Engineer: The target is UPF0102 protein ELI_05985 from Erythrobacter litoralis: MKRQIAERSGRDGERRAALWLRAKGWSILAQRVKTPRGEIDLVAKRGKLVAFVEVKWRKTRAELDHAIDEYRLSRVAAAAEAIAHDYAQDGEDYRIDVILLAPGSFPRHIANAWQP

The starting antibody Fv, numbered sequentially along each chain, is: VH: QVQLVQSGAEVKKPGSSVKVSCKASGGNSLFFVINWVRQAPGQGLEWMGGILPILGWANYAQKFQGRVTITADKSTSTAYMELSSLRSEDTAVYYCARAPEELIDNEAVLGVWGQGTTVTVSS VL: QSVLTQPPSASGTPGQRVTISCSGSSSNLRRYIINWYQQLPGTAPKLLIYDNNKRPSGVPDRFSGSKSGTSASLAISGLQSEDEADYYCAAVKSSSPILVFGGGIKLTVL

Structure prediction before any mutation:
Amino acid sequence: MKRQIAERSGRDGERRAALWLRAKGWSILAQRVKTPRGEIDLVAKRGKLVAFVEVKWRKTRAELDHAIDEYRLSRVAAAAEAIAHDYAQDGEDYRIDVILLAPGSFPRHIANAWQP
Amino acid sequence: QVQLVQSGAEVKKPGSSVKVSCKASGGNSLFFVINWVRQAPGQGLEWMGGILPILGWANYAQKFQGRVTITADKSTSTAYMELSSLRSEDTAVYYCARAPEELIDNEAVLGVWGQGTTVTVSS
Amino acid sequence: QSVLTQPPSASGTPGQRVTISCSGSSSNLRRYIINWYQQLPGTAPKLLIYDNNKRPSGVPDRFSGSKSGTSASLAISGLQSEDEADYYCAAVKSSSPILVFGGGIKLTVL
């Protein structure tokens, strides 16, 4: 019961994140991409820039303060590195972004959230 | 070159509502968050909330939750801020603002400002 | 109450370097991105610095921003009489789309 609700909320959060990105001119190349190094929630592209996007939702805006986990981002970065050649062509850059969501608010898009 | 042009000054009585408009021209403001910021006489700046017009998704400062409604009309490229249950301390200049063209992803960077709308609340 | 505190005023003479500060009232600024605005009398604010230290196009390089620990600073080198204005820091919470302004500081150029 609780796990099914959490998964549905996560899918709804990813859908809202994708809508936000499309509204900002991003093309969504892939969703829920499995890699040898983990799963990536969204892969988006705008111009020559590819973003590997981690989506986090919480029940309140206050809970978003603790949503970013550096260990999780390092895992997302490893997953992105493993597949970057499939999405970022010669002359294209990639980065790791985070989108944070809570009900009653539009998303917070954090560009370039992982820098080793 | 994008411009934000706001509606004219208003004089209101306590307990009434005011609706200020912000029309965007030049560029494609439907894809930029339109923020509302007010400034009471002799006071600082205060953020009230914002909206992404293409989606109609709004976000509000907690102080104004329940009294402010921010909407957008996509067909006219116009955002609106409506403040209800007006009090004398709501007397202020109300600004709309958005990110500069090159910073579409940075919705809280206020690089383009409207001229301001003076709202006076008095009996 | 403001998350940010600014002194009410500052002053300098033409040609000097002046530093204007902005402090977190009860927390450090690690979770915040700081932007800076200039407001000349009777006008709308103008963006000077975004993302702590970046200048938008059209802002001279004599304006610079920095952030460390519990405070942020705007530095103005080569101070000019037209720099006499109110200056606001604004904090953008990194985790949510919330914007908070400091109380503002009046800069007087002697």

Analyst: All structures and outcomes here are computed predictions, not measurements, and real binding may differ.

Engineer: Following light-chain S96Y, how does binding compare with the start?

Analyst: It is predicted to be comparable. Ser96 in CDR-L3 only grazes target Arg61, Leu64 and Arg108, while tyrosine rests against the helical Arg61 and Leu64. The fuller contact brings no clear benefit, so the start remains the incumbent, the design to beat.

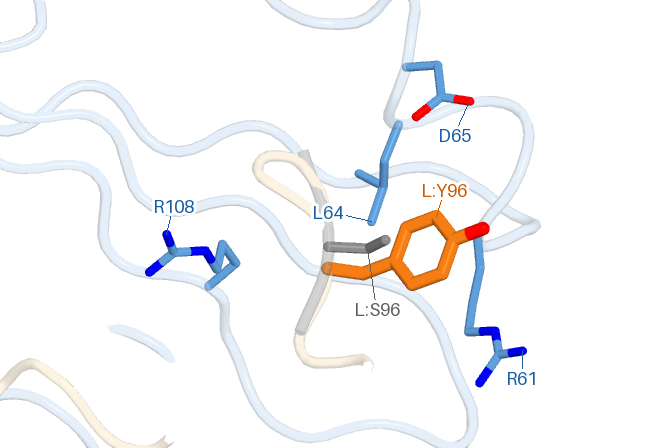
Light-chain S96Y beside target Arg61, Leu64, Asp65 and Arg108, with the old side chain gray, the new one orange and target residues blue. Dashes in these pictures mark polar contacts in a single prediction; only those that persist from model to model count as bonds in the text.

Engineer: Does heavy-chain L52Y+W57K with light-chain V92S+K93P sacrifice binding strength?

Analyst: Yes, predicted strength falls sharply, and the incumbent stays. Beforehand, heavy-chain Leu52 touches target Trp20 and Lys24, and heavy-chain Trp57 spans target Arg16, Leu19, Trp20, Phe106 and Pro107. Light-chain Val92 skims target Arg108, while light-chain Lys93 pairs with target Asp65 and bonds to Arg108 through its backbone. The variant cannot be placed reliably, so its contacts are unknown. Replacing a broad ring with a charge on a largely hydrophobic patch may be costly, but this step isolates no single change.

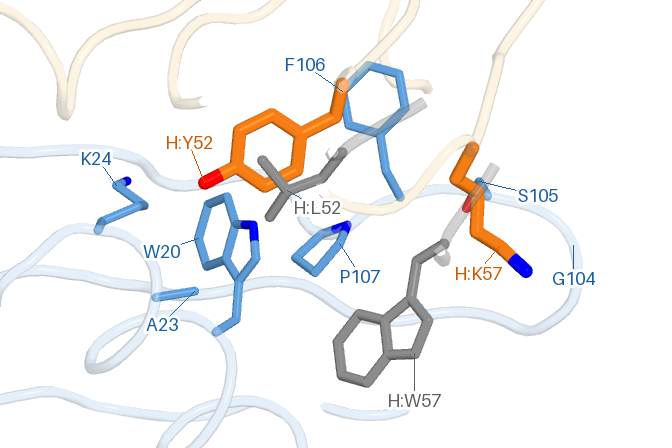
Heavy-chain L52Y+W57K with target residues including Trp20, Lys24, Phe106 and Pro107.

Engineer: Does light-chain S95T weaken or strengthen binding?

Analyst: Neither; predicted binding is steady. Threonine retains serine's hydrogen bond to target Asp65 and its contact with Leu64, and with an extra methyl group it also meets target Leu100. Light-chain Ile98 meanwhile leaves target Arg61. The change is not kept.

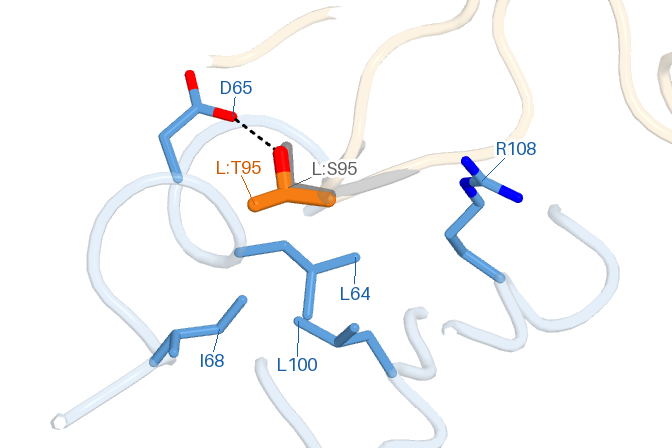
Light-chain S95T with target Leu64, Asp65, Ile68, Leu100 and Arg108.

Engineer: Could heavy-chain F31W give the binder a tighter hold?

Analyst: No, the modelled hold stays similar. Either ring at this CDR-H1 position lies against target Ala23, with the backbone bonding to target Lys24. Tryptophan adds a hydrogen bond to the backbone of Ala23, but that does not displace the incumbent.

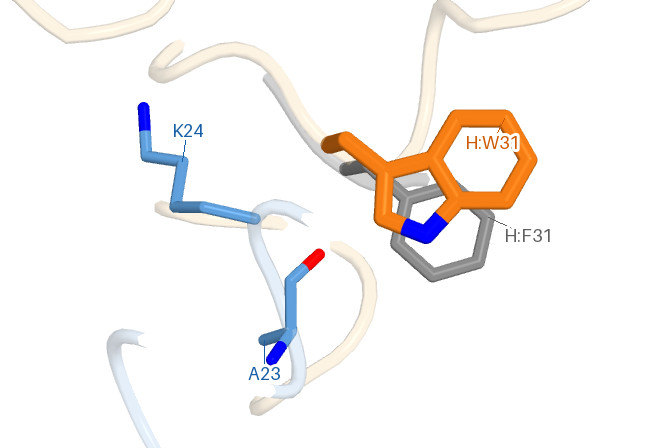
Heavy-chain F31W with target Ala23 and Lys24.

Engineer: After heavy-chain A58Y, how does the binder compare with the incumbent?

Analyst: It is predicted to bind worse, so alanine stays. Both residues at this CDR-H2 position merely brush the target loop from Gly104 to Phe106. Nearby, heavy-chain Trp57 gives up target Leu19 and Trp20 and picks up Leu101, while heavy-chain Leu55 loses target Ala23. The bulky ring may unsettle its neighbours while adding little itself.

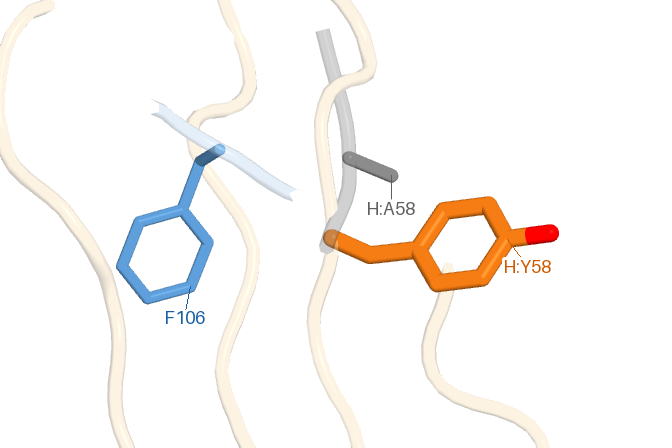
Heavy-chain A58Y with target Phe106.

Engineer: Does heavy-chain F31S cost binding strength?

Analyst: No, predicted strength improves slightly, making this the incumbent. Serine still touches target Ala23 and now rests on Lys24, while its backbone hydrogen bond moves from target Lys24 to Trp20. Heavy-chain Asn28 gains a bond to the backbone of target Ala23. A small polar residue may let the loop settle differently against this helix. Heavy-chain Trp57 again loses target Leu19 and Trp20, so that loss alone cannot explain the previous step.

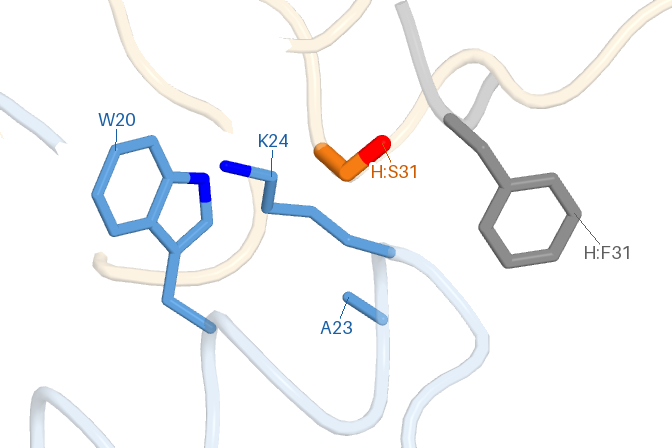
Heavy-chain F31S with target Trp20, Ala23 and Lys24.

Engineer: Does light-chain K93P weaken or strengthen binding?

Analyst: It weakens predicted binding and is dropped. Lys93 in CDR-L3 forms a salt bridge with target Asp65, whereas uncharged proline only just reaches target Arg108. Heavy-chain Trp57 also moves from target Arg16 toward Ile5 and Arg8, suggesting that the broader docking arrangement shifts in this background.

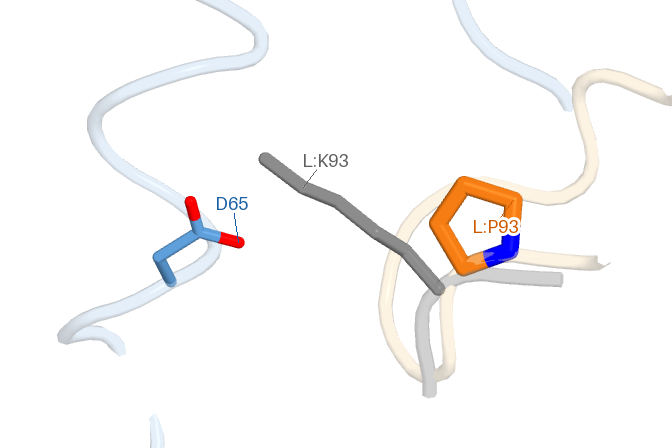
Light-chain K93P with target Asp65.

Engineer: Could heavy-chain A58T+E107D with light-chain S94I+S95T tighten the hold?

Analyst: Yes, a tighter hold is predicted, and all four changes carry forward. Light-chain position 94 exchanges a backbone bond to target Arg108 for hydrophobic contact with target Ile68 and Ile110. Light-chain Thr95 keeps serine's links to target Leu64 and Asp65, adding contact with Ile68 and a backbone bond to Arg61.

Heavy-chain Thr58 grazes target Ser105 and Phe106, where alanine has no lasting contact. In CDR-H3, the shorter heavy-chain Asp107 retains the salt bridge to target Lys24 but sheds glutamate's links to Trp20, Arg108 and His109. The added hydrophobic packing is a plausible cause, though no change can be credited alone.

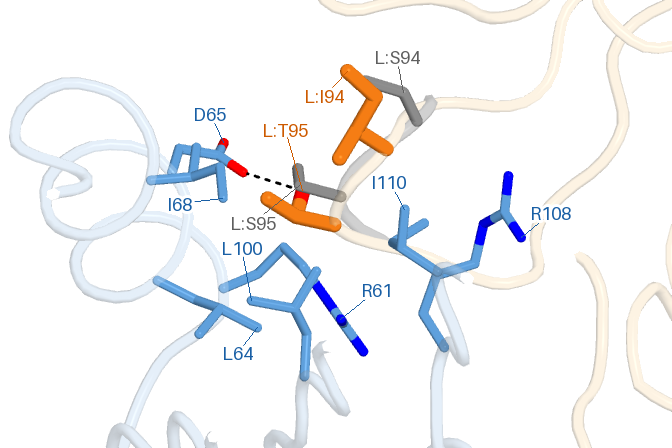
Light-chain S94I+S95T with target Arg61, Leu64, Asp65, Ile68, Leu100, Arg108 and Ile110.

Engineer: Following light-chain R31G, how does binding compare with the incumbent?

Analyst: It is expected to be about the same. Arg31 in CDR-L1 pairs with target Asp69, and glycine makes no consistent contact. That salt bridge appears dispensable, or is perhaps offset by a new backbone bond between heavy-chain Thr58 and target Phe106. Arginine stays.

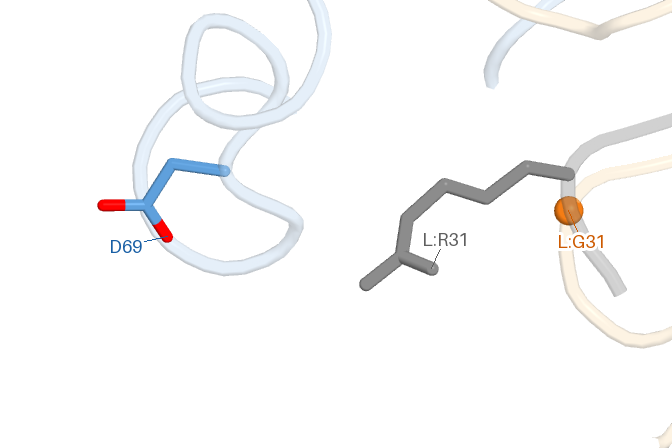
Light-chain R31G with target Asp69.

Engineer: Does light-chain K93P sacrifice strength in the present incumbent?

Analyst: No, computed strength improves slightly, and proline is kept. The salt bridge to target Asp65 disappears again, but here the backbone bond to target Arg108 holds, and light-chain Pro97 gains contact with target Pro107. Proline restricts the backbone, which may suit a loop now carrying Ile94 and Thr95, although the heavy chain differs too. The same change can have opposite effects in different surroundings.

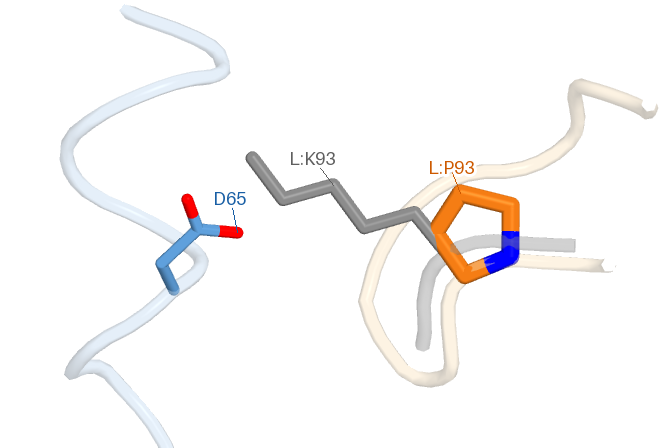
Light-chain K93P with target Asp65.

Engineer: Is binding weakened or strengthened by light-chain I94Q?

Analyst: Neither, according to the prediction. Isoleucine lies against target Ile110 and glutamine against target Ile68, and both bond to target Arg108 through the backbone. A strictly hydrophobic side chain therefore seems unnecessary here. The incumbent keeps isoleucine.

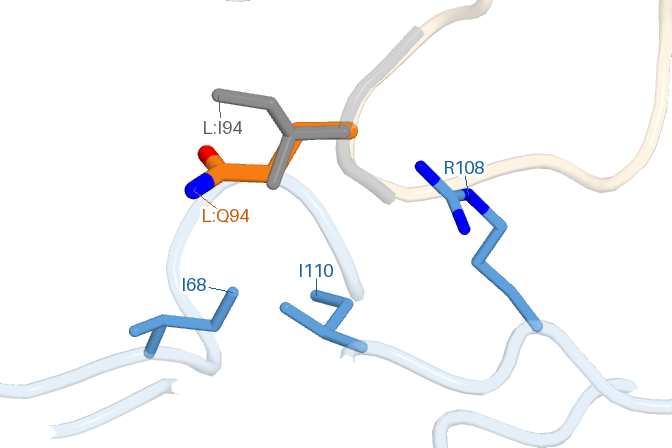
Light-chain I94Q with target Ile68, Arg108 and Ile110.

Engineer: Could light-chain P93D give a tighter hold?

Analyst: No, the predicted hold is similar, so proline remains. Aspartate trades the backbone bond to target Arg108 for a salt bridge with target Arg61. Light-chain Arg31 pairs with target Asp65 as light-chain Thr95 loses its hydrogen bond there. These gains and losses may cancel.

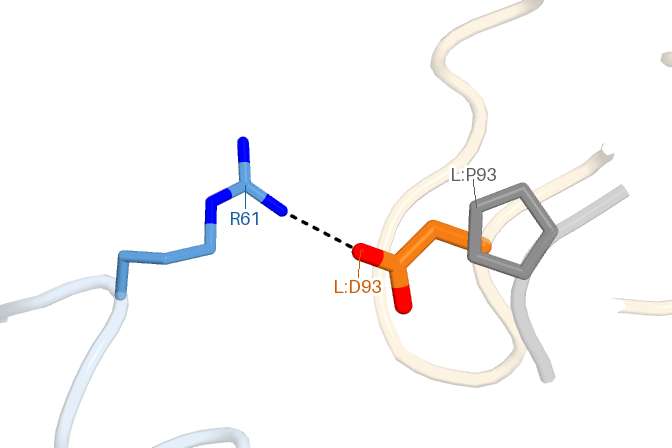
Light-chain P93D with target Arg61.

Engineer: With heavy-chain D107M, how does the binder compare with the incumbent?

Analyst: It is modelled to bind worse, and aspartate stays. Methionine leans on target Phe106 but cannot replace the salt bridge to target Lys24. Heavy-chain Leu55 also leaves target Trp20, and light-chain Pro97 leaves target Pro107. Pairing with the lysine's positive charge seems more useful here than extra hydrophobic surface.

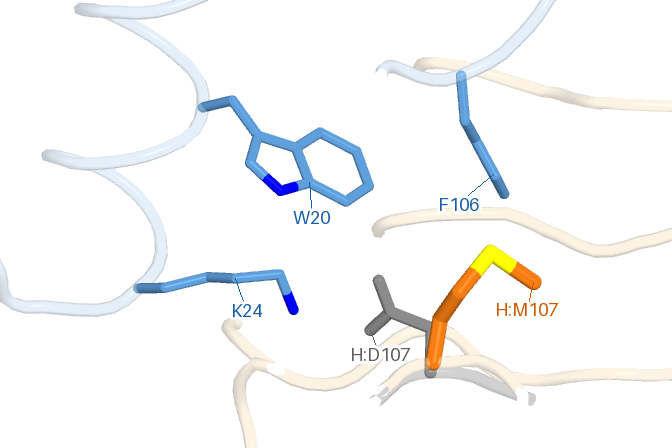
Heavy-chain D107M with target Trp20, Lys24 and Phe106.

Engineer: Does light-chain T95W sacrifice binding strength?

Analyst: No, predicted strength is preserved. Threonine touches target Leu64 and Leu100 and hydrogen-bonds to Asp65, while tryptophan lies across target Arg61 and Asp65 without that bond. Its broad ring, or a new salt bridge between light-chain Arg31 and target Asp65, may compensate. The incumbent is unchanged.

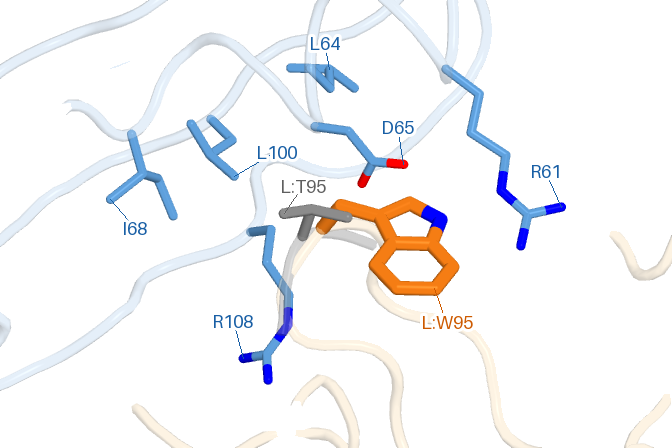
Light-chain T95W with target Arg61, Leu64, Asp65, Ile68, Leu100 and Arg108.

Engineer: Which design is best overall?

Analyst: The one with heavy-chain F31S+A58T+E107D and light-chain K93P+S94I+S95T. It is predicted to bind far better than the start, with a confidently modelled interface. Its sequence is: VH: QVQLVQSGAEVKKPGSSVKVSCKASGGNSLSFVINWVRQAPGQGLEWMGGILPILGWTNYAQKFQGRVTITADKSTSTAYMELSSLRSEDTAVYYCARAPEELIDNDAVLGVWGQGTTVTVSS VL: QSVLTQPPSASGTPGQRVTISCSGSSSNLRRYIINWYQQLPGTAPKLLIYDNNKRPSGVPDRFSGSKSGTSASLAISGLQSEDEADYYCAAVPITSPILVFGGGIKLTVL

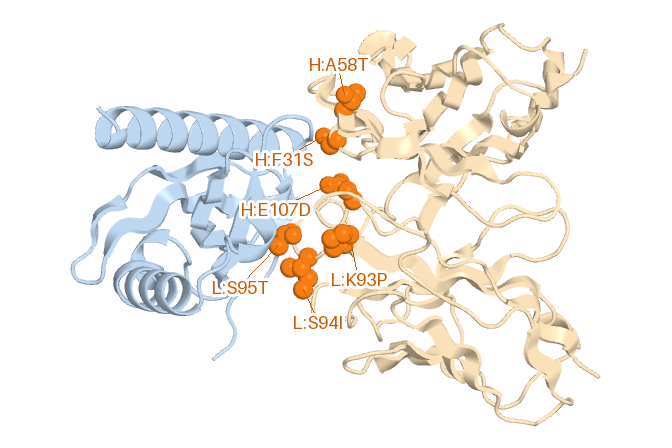
The whole final complex, with the target pale blue, the binder pale orange and side chains that differ from the start as orange spheres.

Engineer: What does this target want from a binder?

Analyst: The predictions favor hydrophobic and aromatic cover over target Trp20, Ala23, Phe106 and Pro107, supplied by heavy-chain Val33, Leu52, Ile54, Leu55 and Trp57 with light-chain Pro97. Beside that patch, CDR-H3 acids meet the target's basic residues: heavy-chain Asp107 pairs with Lys24, and heavy-chain Asp105 with Arg46 and Arg95. Of these positions, only 107 is varied alone, so the other roles are inferred from contacts.

Serine is slightly favored at heavy-chain 31, against target Ala23 and Lys24. Light-chain 93 and 94 offer backbone bonds to target Arg108, and light-chain 95 sits against target Asp65. Side chains there have some latitude: proline or aspartate at 93, isoleucine or glutamine at 94, and threonine or tryptophan at 95.

The predictions disfavor tyrosine at heavy-chain 58, methionine in place of the acid at heavy-chain 107, and the combined change that removes heavy-chain Leu52 and Trp57. They favor proline at light-chain 93 only with the other retained changes in place.